A minibinder for an EthD family reductase

The target, an EthD family reductase from the Terrabacteria group: MVKSIVVLKRRDGMSHQEFIEHWRHNHAPLVLGLPGVKRYVQNCPVEIPGKEPPYDGVAEVWFDSLEALRTAVTSPQWEVVLGDEKNFMGPTTKESVAVTVEEWEVPVQAVS

The starting binder, 69 residues long: RREYVLPLDERDEDYAVVLRSLSAFFGPPVAAGEVIEAEDDPLTEELLEKLAARLAGKPGPETVTVYVN

Predicted starting complex, target first:
Amino acid sequence: MVKSIVVLKRRDGMSHQEFIEHWRHNHAPLVLGLPGVKRYVQNCPVEIPGKEPPYDGVAEVWFDSLEALRTAVTSPQWEVVLGDEKNFMGPTTKESVAVTVEEWEVPVQAVS
Amino acid sequence: RREYVLPLDERDEDYAVVLRSLSAFFGPPVAAGEVIEAEDDPLTEELLEKLAARLAGKPGPETVTVYVN
């Protein structure tokens, strides 16, 4: 199983609240329309007093294999997903980072 | 081996589309000016032909070059 991780920054002139509303309500259904998506998680930064987060969100999208992910990236729905990004994300990839990874989970010892 | 030279311009809306597609497809983040070596694979050529068609005729002060082996 592979995962795409995307760090998101909102476009200029948009509040964080406006970004979250578009991301959750308008963008998420488009991502779910991609072929082969197995899980989709939207992560919002935790607010810490006195510290502004360096980004507005982190998206995680899971696929069964690298081939499944690549099929989604070459699908027509991929163009729909990317076409919506200009509505809420910054104008260049310099402000957003995307990586594709495998998870190596390190078990946490259970406490009972 | 085949060569795809993808012209990019920061002012063009396709700049982000191309770099995000390449980054998602290949895994590591892809930036303008990079050269990528790729395996000969139908999905690789399908992506690159779609991106090349999208960029056809556009000027690009920067490029991404992909070699398909």

The site lay along a largely helical stretch of the target, from Arg70 to Glu85, and continued over its Thr93 and Lys94 to a strand carrying Val99 and Thr100. The binder met it with two helices and nearby loops. Every structure and outcome here was computed, and none was tested by experiment. Each design made one substitution in the template, the best binder so far, and was compared with it.

1. We begin with valine in place of Leu47, which packed against the target's Thr74 from the binder's second helix. Predicted affinity was much lower. Valine still touched Thr74, but it is shorter and less suited to a helix, so it probably made a poorer fit.

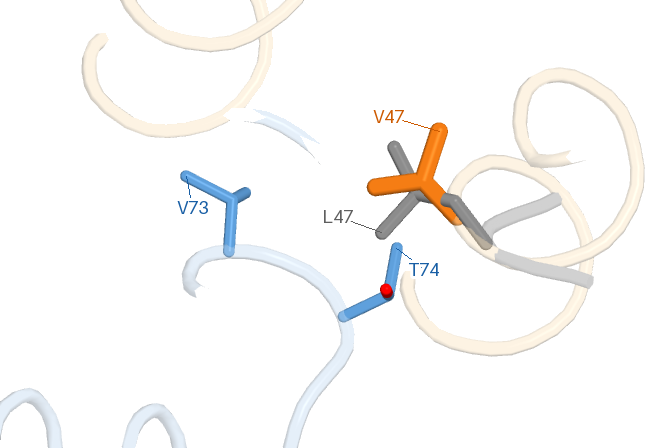
Valine in place of Leu47 by the target's Val73 and Thr74, with the old side chain gray, the new one orange and the target's residues blue. Throughout, dashed lines are the polar contacts of just the one model drawn; only those that persist from model to model count as bonds in the text.

2. Next door came glutamine in place of Glu46, which only grazed the target's Thr74. Predicted affinity was about the same, and the template stayed. Glutamine grazed Thr74 too, suggesting that the negative charge had mattered little.

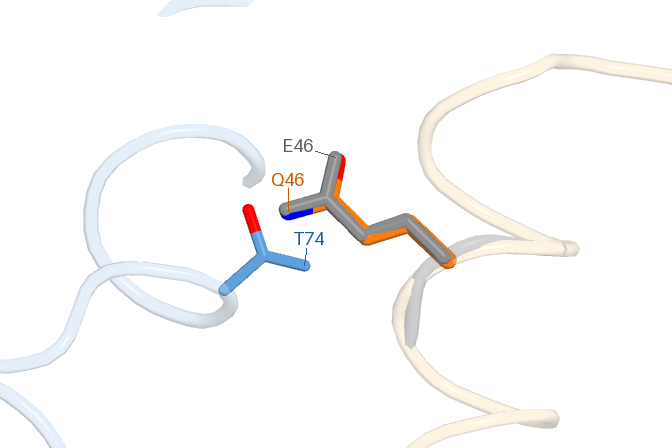
Glutamine in place of Glu46, near the target's Thr74.

3. On the first helix, this design had tyrosine in place of Leu19, a residue scarcely in contact with the target's Thr93. The result was a far lower predicted affinity. Tyrosine packed against the target's Thr92, Lys94 and Ser96 and hydrogen-bonded to the backbone of the last two. But the binder shifted, separating its Ala24 from the target's Trp78 and breaking its Phe25 hydrogen bond to the target's Arg70. The new contacts apparently came at the expense of better ones.

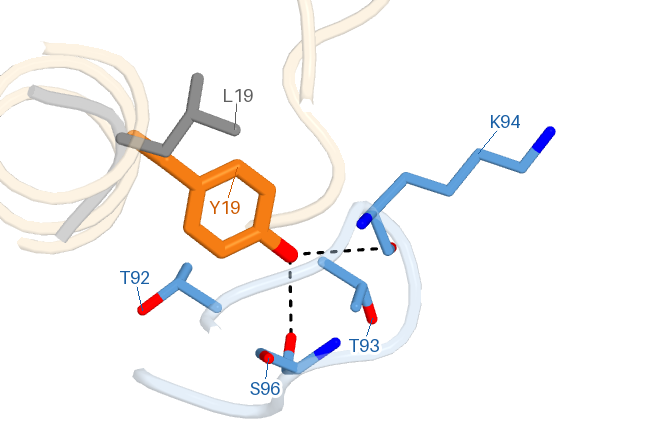
Tyrosine in place of Leu19, with the target's Thr92, Thr93, Lys94 and Ser96.

4. Then came isoleucine in place of Phe25, which lay against the target's Arg70, Val73 and Thr74 and made that backbone hydrogen bond to Arg70. Predicted affinity dropped sharply. Isoleucine still packed on Arg70 and Val73 but lost Thr74 and the hydrogen bond. A branched side chain evidently could not cover this patch as a flat ring did.

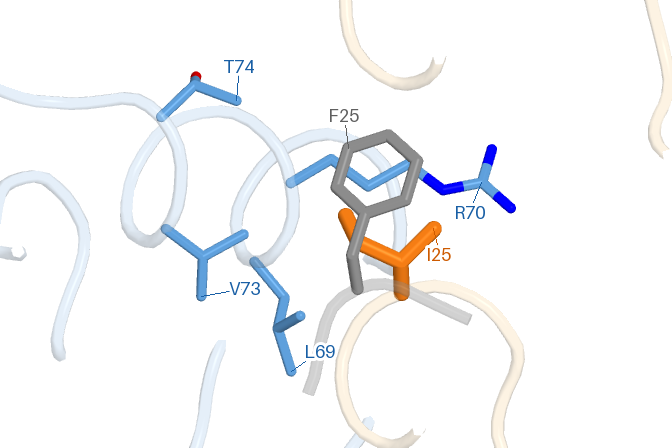
Isoleucine in place of Phe25, with the target's Leu69, Arg70, Val73 and Thr74.

5. Here we had alanine in place of Glu46, the residue brushing the target's Thr74. No real change in affinity was predicted, and the template was kept. Alanine made no steady contact with the target, so that light touch seemed dispensable.

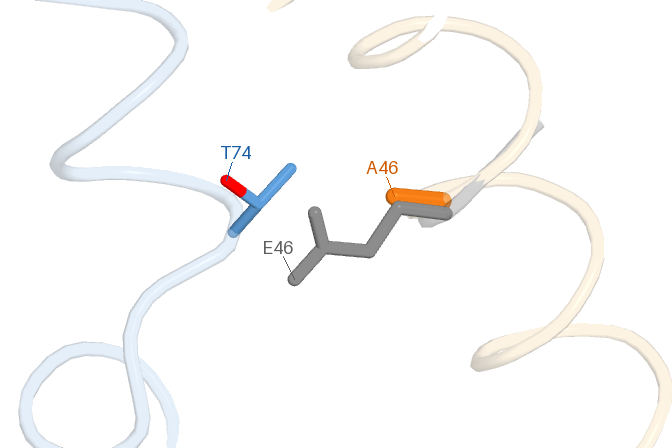
Alanine in place of Glu46, near the target's Thr74.

6. This design carried threonine in place of Ser21, a hydrogen-bond partner of the target's Trp78. Predicted affinity held level, so serine stayed. Threonine kept the bond and added packing on Trp78, while the binder's Ala24 lost its own contact with that ring. Gains and losses may have cancelled.

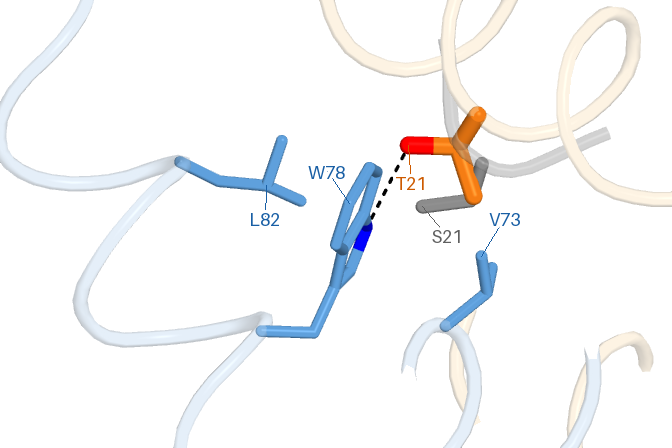
Threonine in place of Ser21, with the target's Val73, Trp78 and Leu82.

7. On the second helix came aspartate in place of Leu43, which rested on the target's Arg70. Affinity was predicted to be much lower. Aspartate barely reached the target's Arg70 and Thr74, and formed no salt bridge. Arginine has a long hydrocarbon stem beneath its charge, and covering that stem was probably what leucine had contributed.

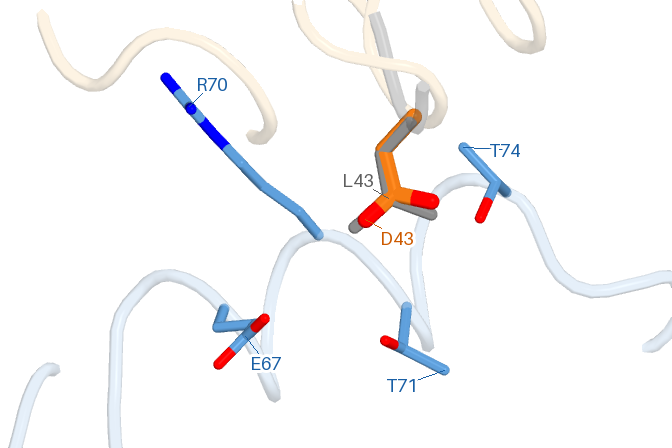
Aspartate in place of Leu43, with the target's Glu67, Arg70, Thr71 and Thr74.

8. Further along that helix was glutamate in place of Lys50, which hydrogen-bonded to the backbone of the target's Thr74. This design had far lower predicted affinity. The bond vanished, and the new negative charge sat close to the target's Glu79. Glutamate cannot donate to a backbone carbonyl as lysine can, and repulsion likely added to the cost.

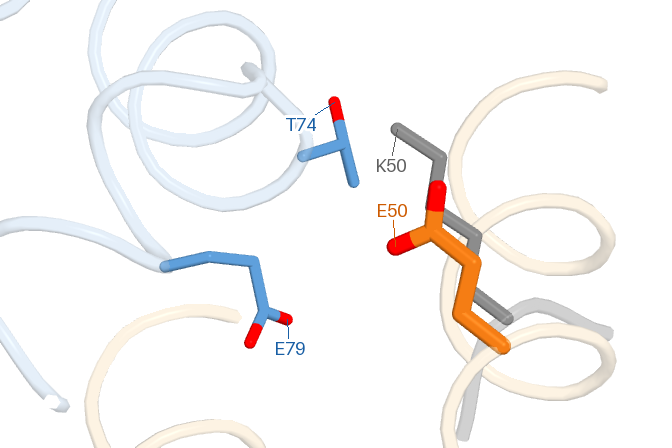
Glutamate in place of Lys50, with the target's Thr74 and Glu79.

9. Back on the first helix came phenylalanine in place of Val17, which packed on the target's Leu82. Predicted affinity was higher, and this design became the template. The ring kept Leu82 and also reached the target's Trp78 and Glu79, plausibly covering nonpolar surface that valine had left open.

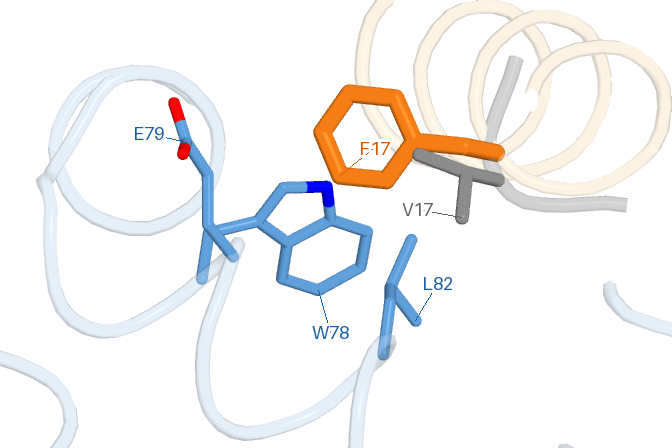
Phenylalanine in place of Val17, with the target's Trp78, Glu79 and Leu82.

10. With Phe17 carried forward, the next substitution was threonine in place of Pro59, a loop residue with no steady target contact. Predicted affinity was essentially unchanged, and proline was retained. Threonine made no steady contact either, as would fit a position outside the interface.

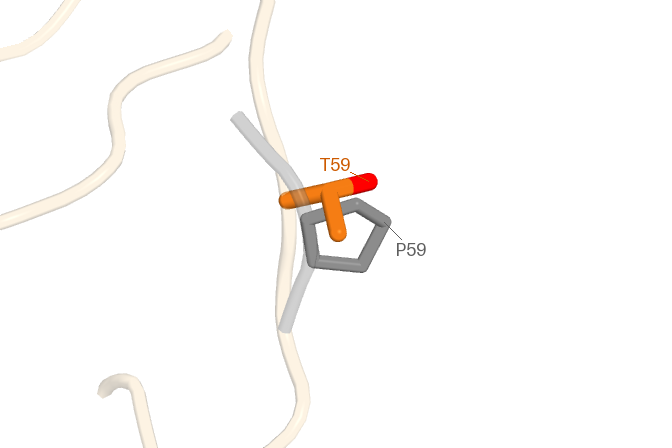
Threonine in place of Pro59, with no target residue close enough to be drawn.

11. In the loop after the first helix came leucine in place of Gly27, whose backbone hydrogen-bonded to the backbone of the target's Thr100. Predicted affinity fell. Leucine packed against the target's Leu66 and Thr100, but the bond was gone. Glycine, having no side chain, probably let the two backbones approach closely.

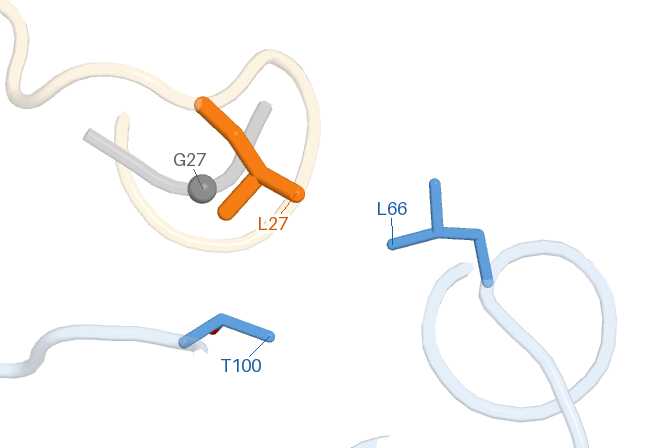
Leucine in place of Gly27, with the target's Leu66 and Thr100.

12. One residue on was glycine in place of Pro28, which had no steady hold on the target. This gave higher predicted affinity, and the template now carried both Phe17 and Gly28. Glycine merely skimmed the target's Ala98, which hardly explains the gain. The binder's Ala24, however, now packed on the target's Val73, so a more flexible loop may have let the helix settle.

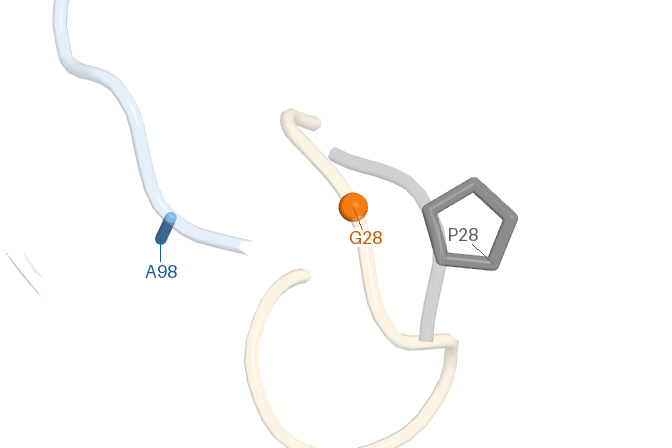
Glycine in place of Pro28, near the target's Ala98.

13. The next design had tyrosine in place of Phe17, the ring on the target's Trp78, Glu79 and Leu82. Predicted affinity hardly moved, and phenylalanine remained. Tyrosine kept that packing and added a hydrogen bond to Glu79. The ring seemed to do the work, perhaps because the new bond only replaced bonds to water.

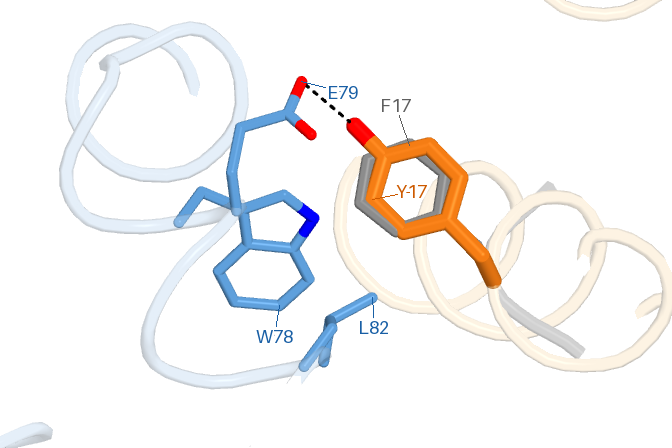
Tyrosine in place of Phe17, with the target's Trp78, Glu79 and Leu82.

14. We return to the loop for glutamate in place of Gly27, the backbone partner of the target's Thr100. Predicted affinity was far lower. Glutamate packed on the target's Leu66 and Thr100 and formed a salt bridge with its Arg70, yet, like leucine, it lost the backbone bond. Neither nonpolar nor charged contacts appeared to make up for that pairing.

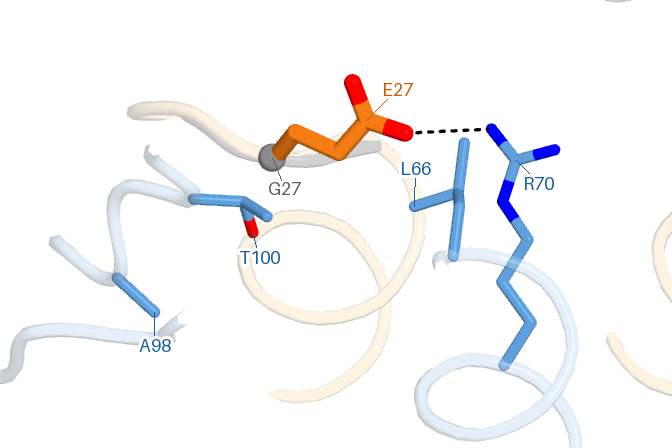
Glutamate in place of Gly27, with the target's Leu66, Arg70, Ala98 and Thr100.

15. Next was leucine in place of Ala24, which sat against the target's Val73 and Trp78. A large fall in predicted affinity followed. Leucine kept Trp78 and reached the target's Ala98 but lost Val73. The space was probably too tight for the larger side chain.

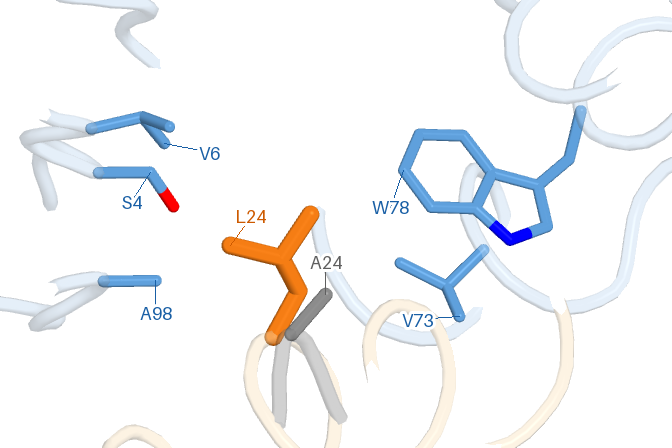
Leucine in place of Ala24, with the target's Val6, Val73, Trp78 and Ala98.

16. This design put lysine in place of Leu47, which packed on the target's Thr74. Predicted affinity was lower. Lysine kept that contact and hydrogen-bonded to the backbone of the target's Val73, but partly burying its charge may have cost more than the bond repaid. Together with valine, it suggested a need for both reach and nonpolar character.

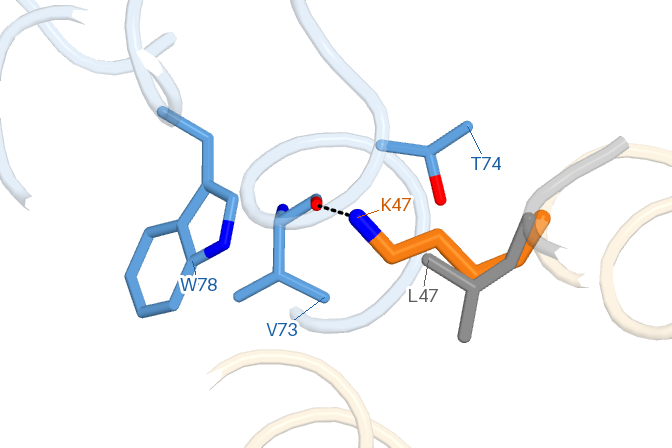
Lysine in place of Leu47, with the target's Val73, Thr74 and Trp78.

17. Then came serine in place of Glu46, at the fringe of the target's Thr74. The template stood, with predicted affinity much the same. Serine had no steady target contact. As with glutamine and alanine, the side chain here seemed to matter little.

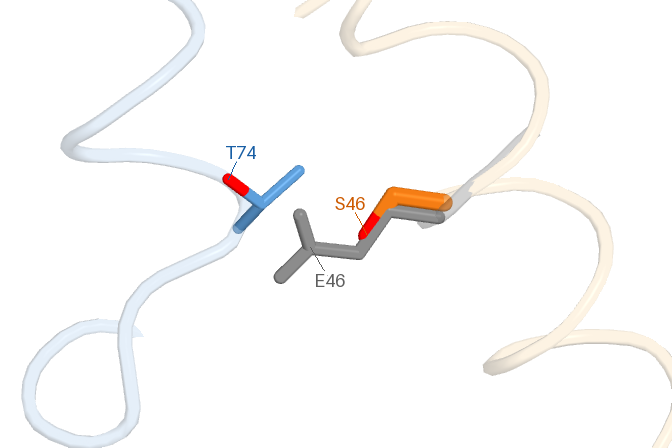
Serine in place of Glu46, near the target's Thr74.

18. Here the substitution was tyrosine in place of Phe25, the ring across the target's Arg70, Val73 and Thr74. Predicted affinity was similar, and phenylalanine was kept. Tyrosine preserved the packing and the backbone hydrogen bond to Arg70. Set beside isoleucine, this pointed to the aromatic ring as the important feature.

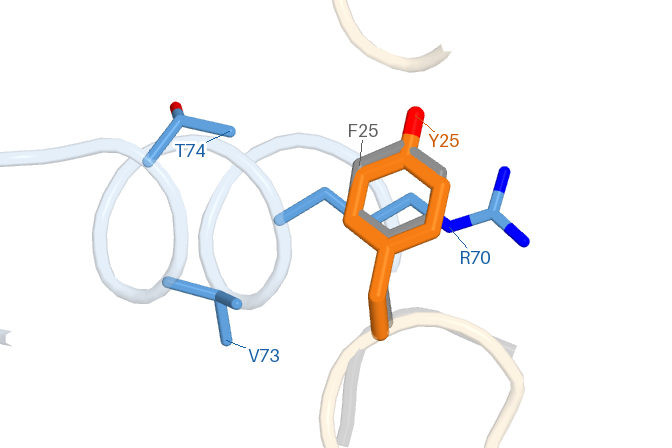
Tyrosine in place of Phe25, with the target's Arg70, Val73 and Thr74.

The best binder was design 12, with phenylalanine in place of Val17 and glycine in place of Pro28. Its predicted affinity was much higher than the starting binder's, and its interface was modelled with confidence.

Its sequence: RREYVLPLDERDEDYAFVLRSLSAFFGGPVAAGEVIEAEDDPLTEELLEKLAARLAGKPGPETVTVYVN

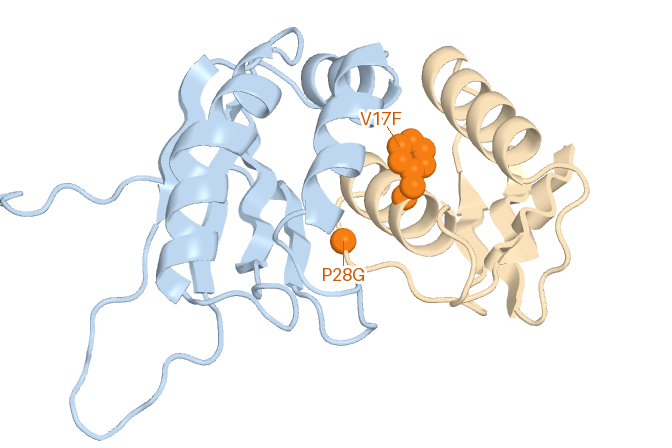
The final complex, with the target pale blue, the binder pale orange and the side chains that differ from the start as orange spheres.

So what did this target want? The predictions favored aromatic rings at binder positions 17 and 25, the first over the target's Trp78, Glu79 and Leu82, the second over its Arg70, Val73 and Thr74. Between them, they favored a small residue at 24 and accepted serine or threonine at 21, hydrogen-bonded to the target's Trp78. In the binder's loop they favored glycine at 27, paired with the backbone of the target's Thr100, and glycine over proline at 28.

On the second helix, the predictions favored leucines at 43 and 47, against the target's Arg70 and Thr74, and lysine at 50. The binder's Arg20 and Arg54 formed salt bridges with the target's Glu85 and Glu79 in the final model, though neither was varied. Binder positions 46 and 59 tolerated the substitutions tried. The predictions argued against bulk at 19, 24 or 27, valine at 47, charge at 43 or 47, and a negative charge at 50, even where a substitution brought new contacts.